The target, the N-terminal domain of the co-chaperone DjlA from Hyphomicrobiales: MENTVSLHQALIYGMVTITAVDAKVGDTELTRIGRLVQTLPVFKKFDPERLTHVTQECAEMLQVDGGLDAVLALIGEAVPADLTETAYALAVEIAVSDLNIAQEEVRFLARLRDALKLDKLVTSAIERSATARYQSS
The starting binder, an 86-residue helical minibinder: SIFDGLLAQTRKLKKESTDPQEIKNYKLLIKKVKKLKKKVKAGDVDGANKALKDVQEVSRLLGIEERVPYFVAMVAIILALKKQAQ

Folding the sequences together gives this model.
């Protein structure tokens, strides 16, 4: 039996996982995830009250041996080709919240790029756009 | 940090409470969150997991909703990723 998740679960898994790979998790990142699921068109039919439950599911999957590989595989399987850039952009949105992307976040983003089968030129453009929007000096 | 955010919210709820048992449990929650923060910072995954369960239990006794279950889930993700890196 194929083990799959919904599009909304996959998008949230990417955002919560990149939040956690950094040793420093701030309230800003958590607030931003909540705001994104309440406001973006891709989450239109997602019940925001389910964010906590989806995050708990991700936590349980990550606790199993090889859990990070499994979560990345589920994301790659669940995100349709026309939304892979959206999935990557959401993870980047979370990662740039403190103006600097930690090395652990860079490594996760590279693995996410590969799981989503995205071109490095495309992912670099997404990263630069997000950085430009949050830069203040 | 997510720990400092939860501590600030807990202190606010403690100040607003007039029930002595609730105030006692909020003080206990503050103590447990501080211990959890220390264990996570030290990289003590097993100790942090035990401290996380204590935070969950006191939060359940207080009936605190919304933020605490999400906080617990995020800390669980952090600890799972730290364990896999070891």

DjlA belongs to the J-domain proteins, which work with the chaperone DnaK. The binder's site on it is mostly apolar. Target helices supply Val16, Thr17, Thr19, Ala20, Val21, Leu30, Thr52, Thr55, Cys58, Ala59, Leu62 and Leu68, with Asp27, Gln56 and Gln63 adding polar groups, and a loop adds Ala23, Val25 and Gly26.

The binder meets this surface mainly with helix 4. Its Tyr70 lay against target Leu30, Leu51, Thr52 and Thr55, Ala73 against Thr55 and Gln56, and Met74, Ile77, Ile78, Ala80 and Leu81 continued along the apolar strip. The Gln84 side chain hydrogen-bonded to the backbone of target Leu62. From helix 1, Ile2 covered Val25, Gly26 and Leu30 and shared a backbone hydrogen bond with Val25.

Every structure below, and every effect on binding, was computed and not measured. Each variant is compared with the template, meaning the best design up to that point.

## Variant 1: L6Q, P69D, Y70F, A76M

For binding to the target, the combination of L6Q, P69D, Y70F and A76M was predicted to be strongly beneficial, and all four changes entered the template. Phe70 kept all of Tyr70's contacts, with Leu30, Leu51, Thr52 and Thr55. Residue 69 still only grazed Thr52 and Gln56, and residue 6, on helix 1, had no steady contact before or after. Met76 settled on target Ala59, which Ala76 had scarcely reached. A longer apolar side chain there probably helped, though the four changes were not separated.

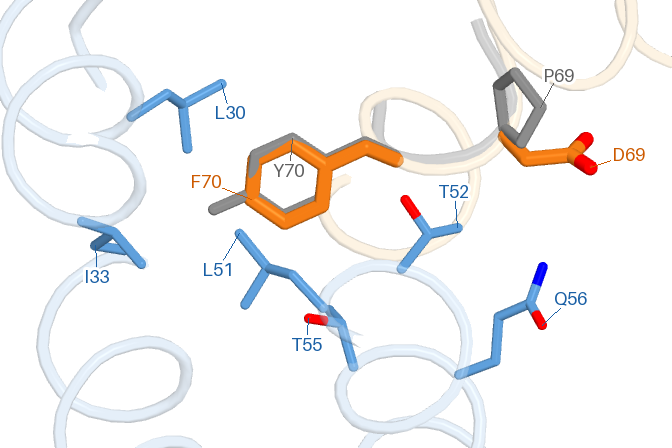
Y70F and P69D near target Leu30, Leu51, Thr52, Thr55 and Gln56, with the old side chains in gray, the new ones in orange and the target's residues in blue. Throughout, dashed lines are the polar contacts of just the one model drawn; the text counts only contacts that most of the models share.

## Variant 2: D69E, A73L, L81M

With D69E, A73L and L81M, the binder may well bind the target far less avidly, by prediction, and the template stood. In it, Ala73 sat against target Thr55 and Gln56, Leu81 covered Ala20 and Val21, and Asp69 touched the site only lightly. The model found no dependable placement for the variant, so its new contacts cannot be described. Leucine is much larger than alanine, and crowding at position 73 is a plausible cause, but not an isolated one.

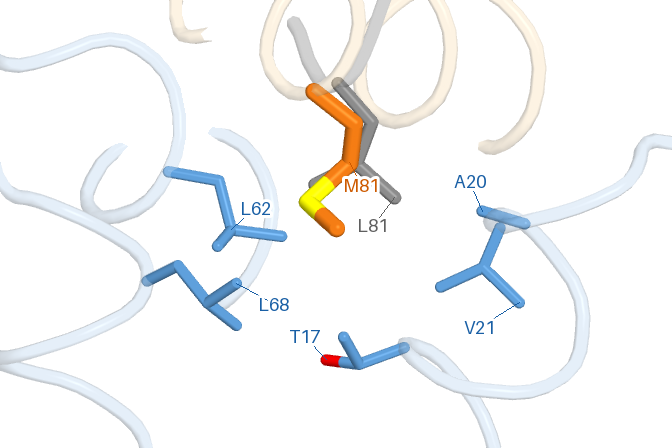
L81M near target Thr17, Ala20, Val21, Leu62 and Leu68.

## Variant 3: I2S, F70L, A80S, K82R

The affinity of the variant with I2S, F70L, A80S and K82R was estimated to be far lower than that of the template, which was kept. Ser2 hydrogen-bonded through its side chain to the backbone of target Val25, but no longer covered Leu30 as Ile2 had. Leu70 held Thr52 and Thr55 and lost Leu30 and Leu51. Residues 80 and 82 kept their old neighbors. The likeliest reason is lost apolar cover, since serine is smaller and more polar than isoleucine, and leucine lacks phenylalanine's ring.

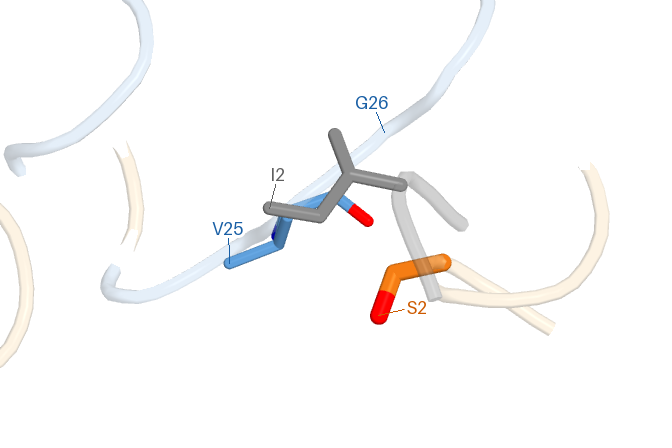
I2S near target Val25 and Gly26.

## Variant 4: F70P, A73R, I78N, L81A

When F70P, A73R, I78N and L81A were modeled together, the complex with the target was strongly destabilized, and none was carried forward. All four residues lie on helix 4 and faced the site: Phe70 at Leu30, Leu51, Thr52 and Thr55, Ala73 at Thr55 and Gln56, Ile78 at Ala20 and Val25, Leu81 at Ala20 and Val21. No reliable pose emerged for the variant. The changes removed three apolar side chains of good size and added a charged one, which probably suits this surface poorly.

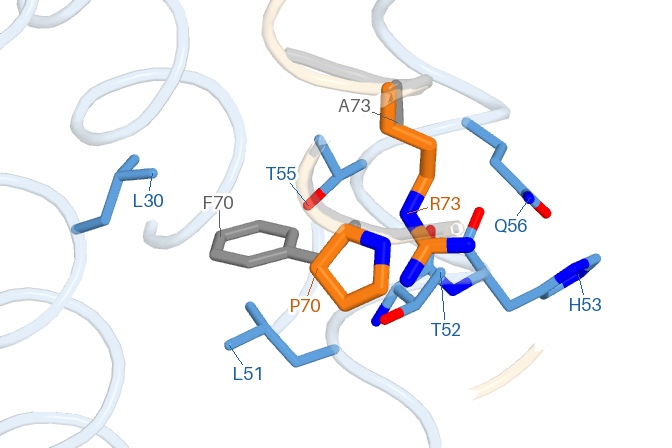
F70P and A73R near target Leu30, Leu51, Thr52, Thr55 and Gln56.

## Variant 5: A73N, I77L

For binding to the target, A73N with I77L was predicted to be strongly detrimental, so the template did not move. Ile77 sat at the center of the interface, touching target Val16, Ala20, Cys58, Ala59 and Leu62, while Ala73 lay on Thr55 and Gln56. The variant's pose was too uncertain to read. Leucine is as apolar as isoleucine but differently branched, so a shape mismatch may have contributed; asparagine's polarity at position 73 could equally be to blame.

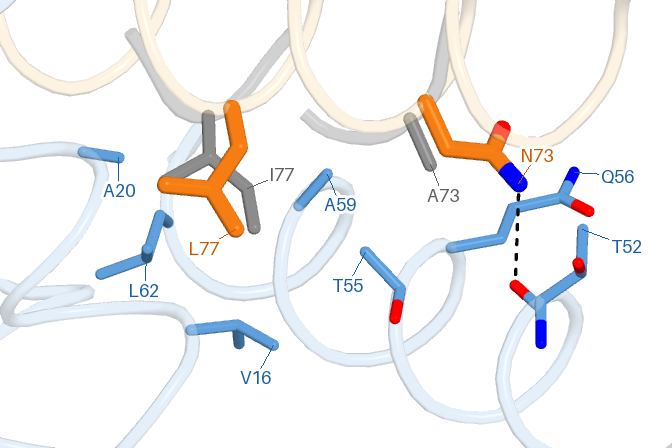
I77L and A73N near target Val16, Ala20, Thr55, Gln56, Ala59 and Leu62.

## Variant 6: F70Y, A73G, Q84E

With F70Y, A73G and Q84E, the binder may well bind the target far less avidly, according to the model, and the template remained. Tyr70, the starting residue, made the same contacts as Phe70. Gly73 merely brushed Thr55, Gln56 and Ala59, and Glu84 lost the side-chain hydrogen bond to the backbone of target Leu62. The backbone of Asp69 gained one to Gln56. Glycine has no side chain to fill the space alanine occupied, a possible reason, though the contacts alone hardly account for so large a drop.

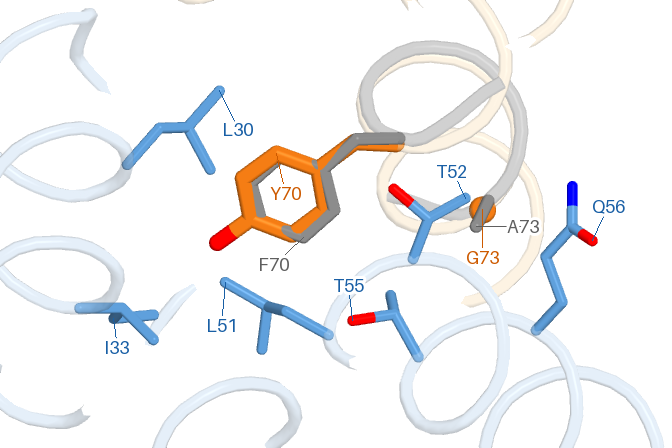
F70Y and A73G near target Leu30, Leu51, Thr52, Thr55 and Gln56.

## Variant 7: G5S, E57K

The affinity of the G5S and E57K variant was estimated to be higher than that of the template, and both changes were adopted. On helix 1, Gly5 had met target Asp27 through a backbone hydrogen bond; Ser5 also hydrogen-bonded to Asp27. Residue 57, on helix 3, had no steady contact with the target in either form. The backbone of Met76 gained a hydrogen bond to Gln63. Serine's small hydroxyl group suits an acidic partner, which may be part of the gain, but E57K came with it and was not tested alone.

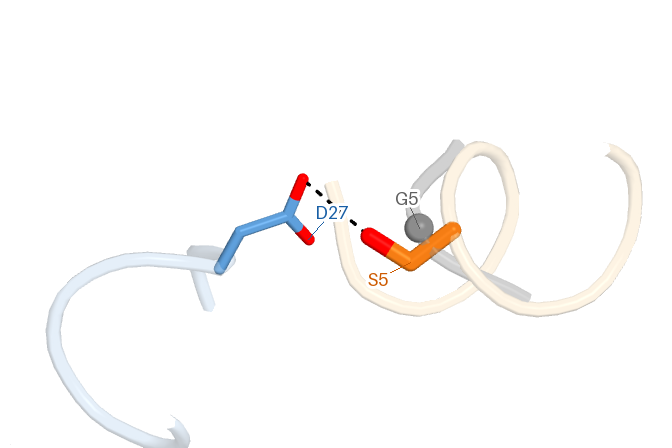
G5S near target Asp27.

## Variant 8: D69R, F70N, A80W, K82M

When D69R, F70N, A80W and K82M were modeled, the complex with the target was strongly destabilized, and the template was retained. Phe70 had spanned Leu30, Leu51, Thr52 and Thr55, and Ala80 had lain on Leu62 and Gln63; Asp69 and Lys82 were only marginal. The altered binder could not be placed with confidence. Asparagine is a polar replacement for an aromatic ring in apolar surroundings, and tryptophan is far bulkier than alanine. Either could explain the result.

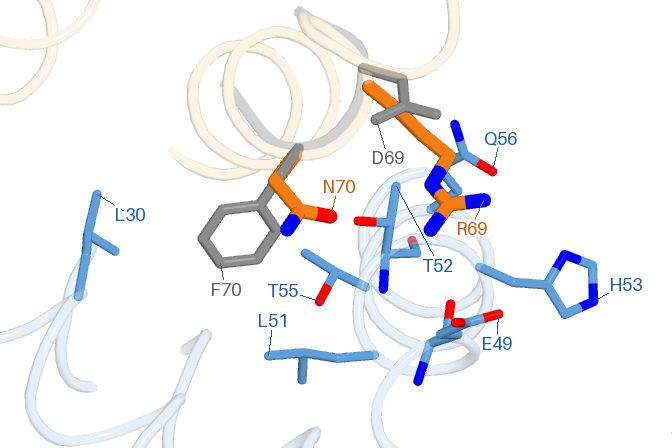
F70N and D69R near target Leu30, Leu51, Thr52, Thr55 and Gln56.

## Variant 9: F70W, M74V

For binding to the target, F70W with M74V was predicted to be detrimental, and the template stayed in place. Trp70 kept target Leu30 and Thr52 but lost Leu51 and Thr55. Met74 had covered Val16, Thr19 and Leu30, whereas Val74 made only a glancing contact with Thr55. Valine is shorter than methionine and probably could not span the same surface. Tryptophan's larger ring system did not make up for that, and its own share of the loss is unknown.

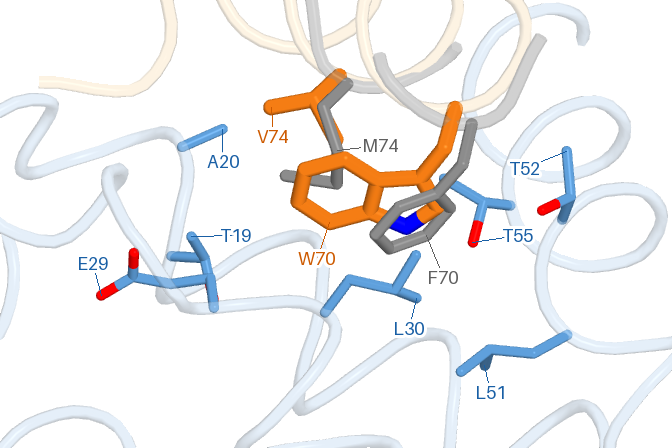
F70W and M74V near target Thr19, Leu30, Leu51, Thr52 and Thr55.

## Variant 10: M76F, I77L, I78M, A80N

With M76F, I77L, I78M and A80N, the binder may well bind the target far less avidly, the model suggested, and nothing was carried forward. Leu77 and Met78 both lost target Ala20 while keeping most other neighbors. Phe76 lay on Ala59 and Gln63, but the backbone hydrogen bond from residue 76 to Gln63 was gone. There were gains too: the Asn80 side chain hydrogen-bonded to the backbone of Ala59, and Gln84's to that of Val64. The contacts do not explain the size of the loss; poorer cover of Ala20 is at most a clue.

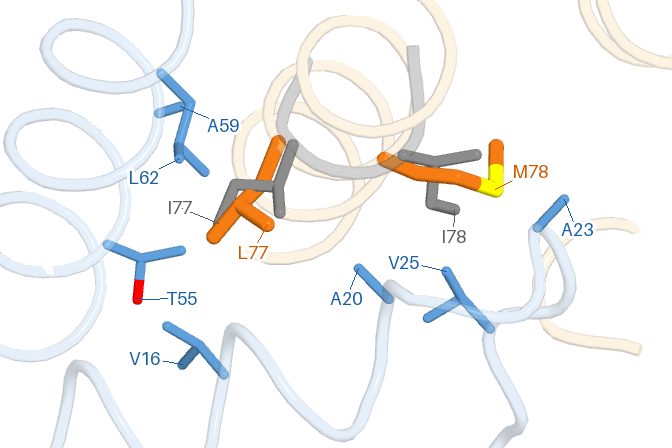
I77L and I78M near target Val16, Ala20, Ala23, Val25, Ala59 and Leu62.

## Variant 11: A73L, L81Y

The affinity of the A73L and L81Y variant was estimated to be far lower than that of the template, which therefore persisted. Ala73 had rested on target Thr55 and Gln56, and Leu81 on Ala20 and Val21. No firm pose was obtained for the new pair. Both replacements are larger than the residues they displaced, so excess bulk is a reasonable suspicion, without showing which position suffered more.

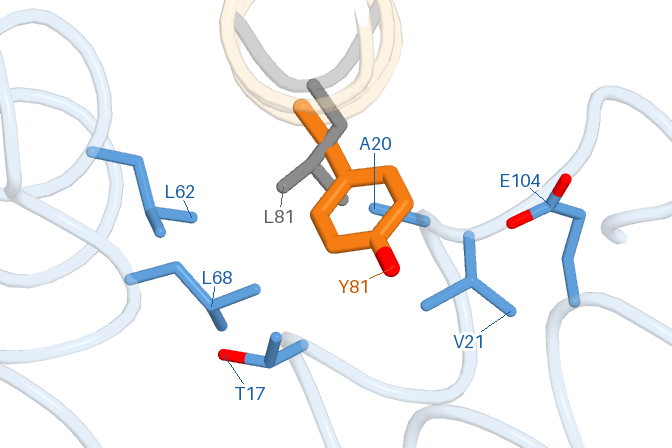
L81Y near target Thr17, Ala20, Val21, Leu62 and Leu68.

## Variant 12: I2T, D69N, A73Q, Q84L

When I2T, D69N, A73Q and Q84L were modeled, the complex with the target was strongly destabilized, and the template survived intact. In it, Ile2 covered target Val25 and Leu30, with a backbone hydrogen bond to Asp27. Ala73 lay on Thr55 and Gln56, and the Gln84 side chain held the backbone of Leu62. The model gave no trustworthy arrangement for the variant. Threonine is smaller and more polar than isoleucine, so weaker apolar cover near Val25 may have contributed, alongside three other changes.

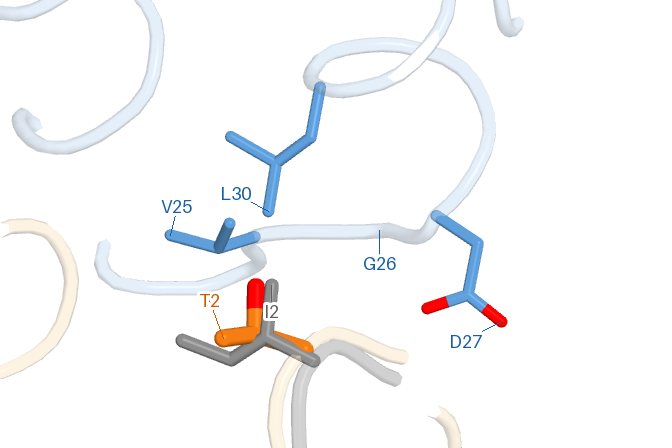
I2T near target Val25, Gly26, Asp27 and Leu30.

## Variant 13: A80H, L81H

For binding to the target, A80H with L81H was predicted to be strongly detrimental, and neither histidine was kept. The template had Ala80 against target Leu62 and Gln63, and Leu81 against Ala20 and Val21. The variant's own contacts could not be resolved. Histidine is more polar than leucine, a probable handicap beside alanine and valine, and it is much larger than the alanine at position 80.

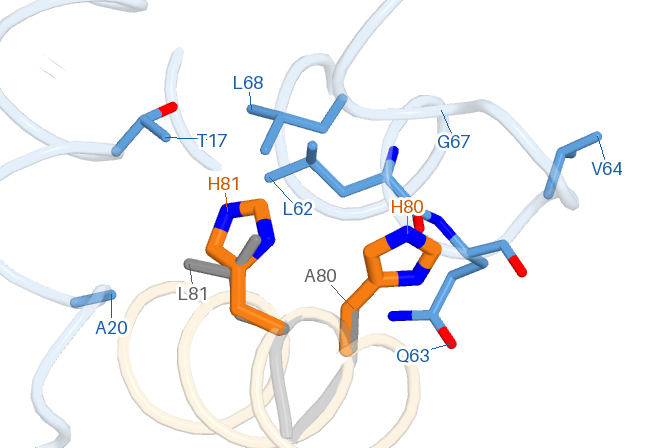
L81H and A80H near target Thr17, Ala20, Leu62, Gln63 and Leu68.

## Variant 14: I78N, Q84Y

With I78N and Q84Y, the binder may well bind the target far less avidly, on the model's estimate, so the template was unchanged. Yet contacts increased. The Tyr84 side chain reached the backbone of Leu62, Val64, Gly67 and Leu68, and the ring lay over Leu62, Gly67 and Leu68. Asn78 hydrogen-bonded to the backbone of Ala20 and Asp22, but gave up Ala23 and Val25. Exchanging apolar isoleucine for polar asparagine may have cost more than the new contacts returned; the contacts themselves do not settle it.

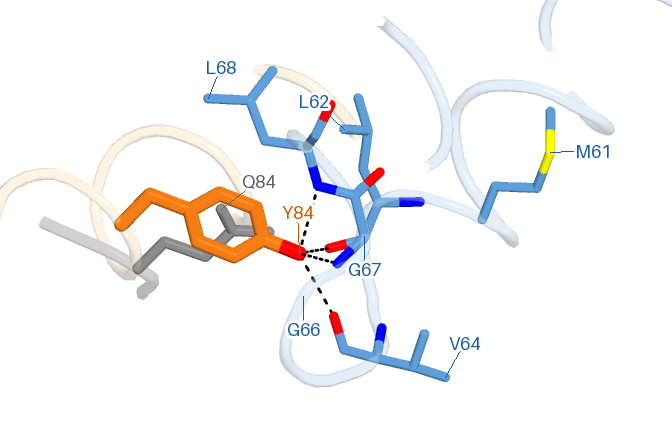
Q84Y near target Leu62, Val64, Gly67 and Leu68.

## Variant 15: S5M, A73F, A80G, L81Q

The affinity of the variant with S5M, A73F, A80G and L81Q was estimated to be far lower than that of the template, and all four changes were dropped. Ser5 had hydrogen-bonded to target Asp27, an interaction methionine's side chain is poorly suited to replace. Ala73 had lain on Thr55 and Gln56, Ala80 on Leu62 and Gln63, and Leu81 on Ala20 and Val21. With no dependable pose for the variant, the damage cannot be assigned to any one of them.

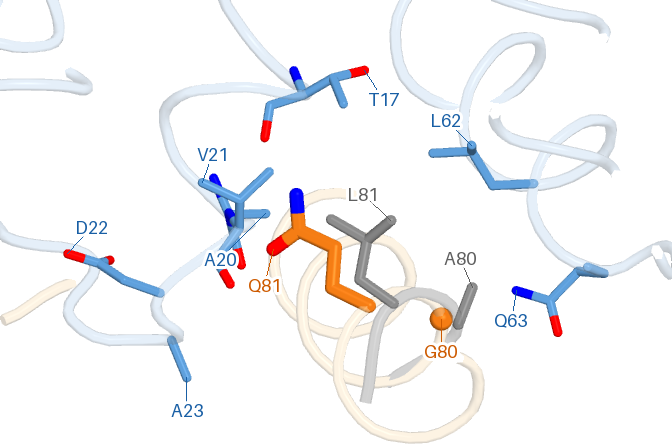
L81Q and A80G near target Thr17, Ala20, Val21, Leu62 and Gln63.

## Variant 16: S1N, S5Q, A73V, Q84H

When S1N, S5Q, A73V and Q84H were modeled, the complex with the target was strongly destabilized, and the template held. Ser1, in the loop before helix 1, had only skimmed Val25, Gly26 and Asp27. Ser5 had hydrogen-bonded to Asp27, Ala73 had sat on Thr55 and Gln56, and the Gln84 side chain had bonded to the backbone of Leu62. The new arrangement was unresolved. Valine is only modestly larger than alanine, so if position 73 was responsible, its tolerance for size is narrow.

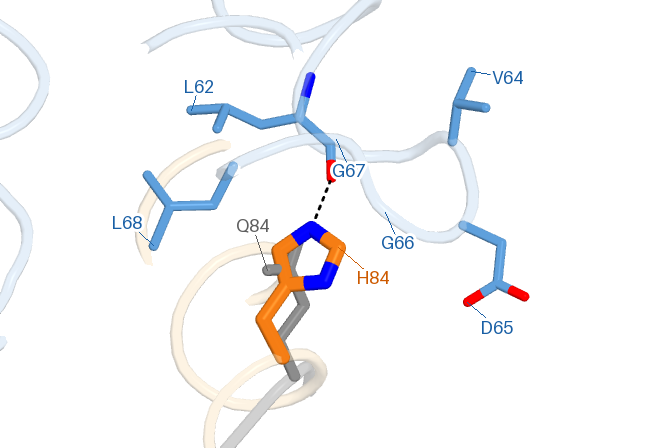
Q84H near target Leu62, Val64, Gly67 and Leu68.

## Variant 17: I78V, K82M, Q84E

For binding to the target, I78V, K82M and Q84E together were predicted to be beneficial, and all three joined the template. Val78 kept target Ala20 and Ala23 but released Val25, which Met74 now covered. Met82 lay on Ala23, where Lys82 had hardly made contact. Met76 also reached Gln63. Glu84 lost the side-chain hydrogen bond to the backbone of Leu62, evidently a bearable loss in this company. An apolar side chain in place of a charged one beside Ala23 is the likeliest source of the gain, though not a proven one.

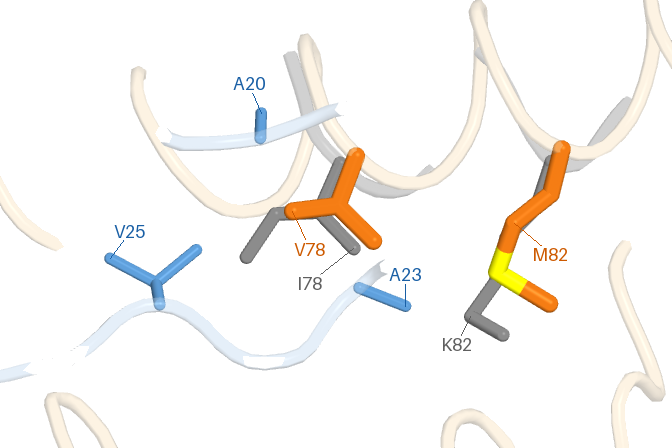
I78V and K82M near target Ala20, Ala23 and Val25.

## Variant 18: I2K, S5N, D69L, F70T

With I2K, S5N, D69L and F70T, the binder may well bind the target far less avidly, as modeled, and the template was left as it was. Ile2 had covered target Val25 and Leu30, Ser5 had hydrogen-bonded to Asp27, Asp69 had lain on Thr52, and Phe70 had touched Leu30, Thr52 and Thr55. No credible pose replaced these contacts. Lysine brings charge to an apolar patch, and threonine is far smaller than phenylalanine; both probably weakened the cover of Leu30.

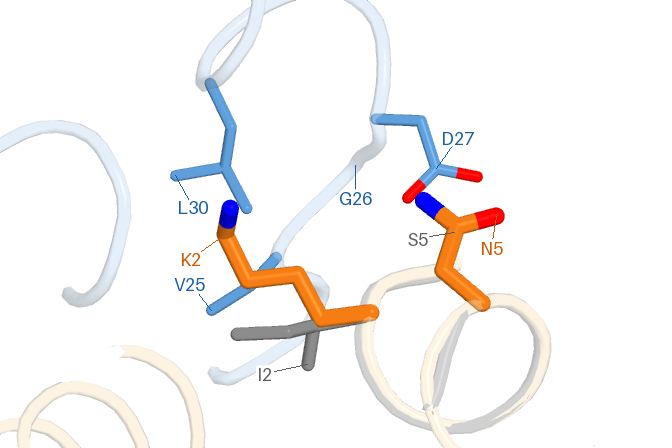
I2K and S5N near target Val25, Gly26, Asp27 and Leu30.

## The final design

The best design overall was the one reached with variant 17, predicted to bind far better than the starting binder: SIFDSQLAQTRKLKKESTDPQEIKNYKLLIKKVKKLKKKVKAGDVDGANKALKDVQKVSRLLGIEERVDFFVAMVMIVLALMKEAQ

It carries L6Q, P69D, Y70F, A76M, G5S, E57K, I78V, K82M and Q84E, and its modeled interface is confident.

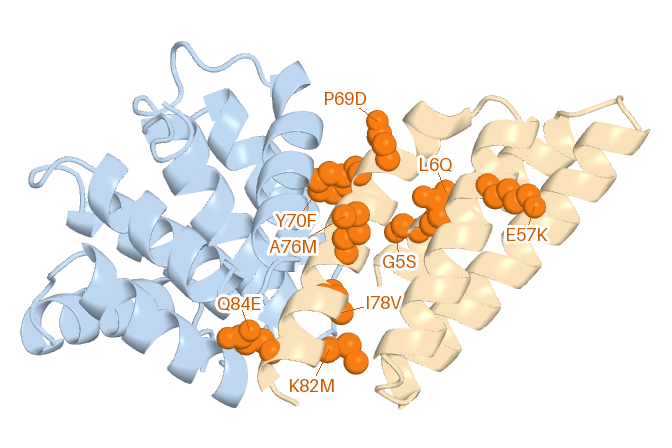
The whole final complex, with the target in pale blue, the binder in pale orange and the side chains that differ from the start as orange spheres.

## What this target wants from a binder

The predictions favor an apolar helix 4 closely fitted to the target's groove. Position 70 wants an aromatic ring, best as phenylalanine, over Leu30, Thr52 and Thr55; leucine, proline, asparagine, threonine, tyrosine and tryptophan all appeared in weaker variants. Position 73 favors alanine against Thr55 and Gln56. Every replacement there, from glycine to phenylalanine and arginine, came with a large predicted loss, though always beside other changes.

Methionine at 74, isoleucine at 77 and leucine at 81 cover the apolar core around Val16, Ala20, Val21 and Leu62, and no substitute tried at these positions improved the design. Position 78 accepts isoleucine or valine, whereas asparagine and methionine occurred only in weaker variants. Alanine remains the choice at 80, beside Leu62 and Gln63. Methionine at 76 and 82 adds apolar cover near Ala59 and Ala23, but K82M also featured in a much weaker variant, so it is no remedy by itself.

On helix 1, position 2 favors isoleucine over serine, threonine or lysine, to cover Val25 and Leu30. Position 5 suits a small residue, preferably serine, near Asp27. The side-chain hydrogen bond from position 84 to Leu62 seems dispensable, since the best design lacks it.

What to avoid is polar or charged side chains facing the apolar groove, and bulk where alanine fits. Extra contacts are no guarantee either: variant 14 gained several and was still predicted to bind much more weakly. Because most changes were tested in groups, these remain preferences of the model, not established rules.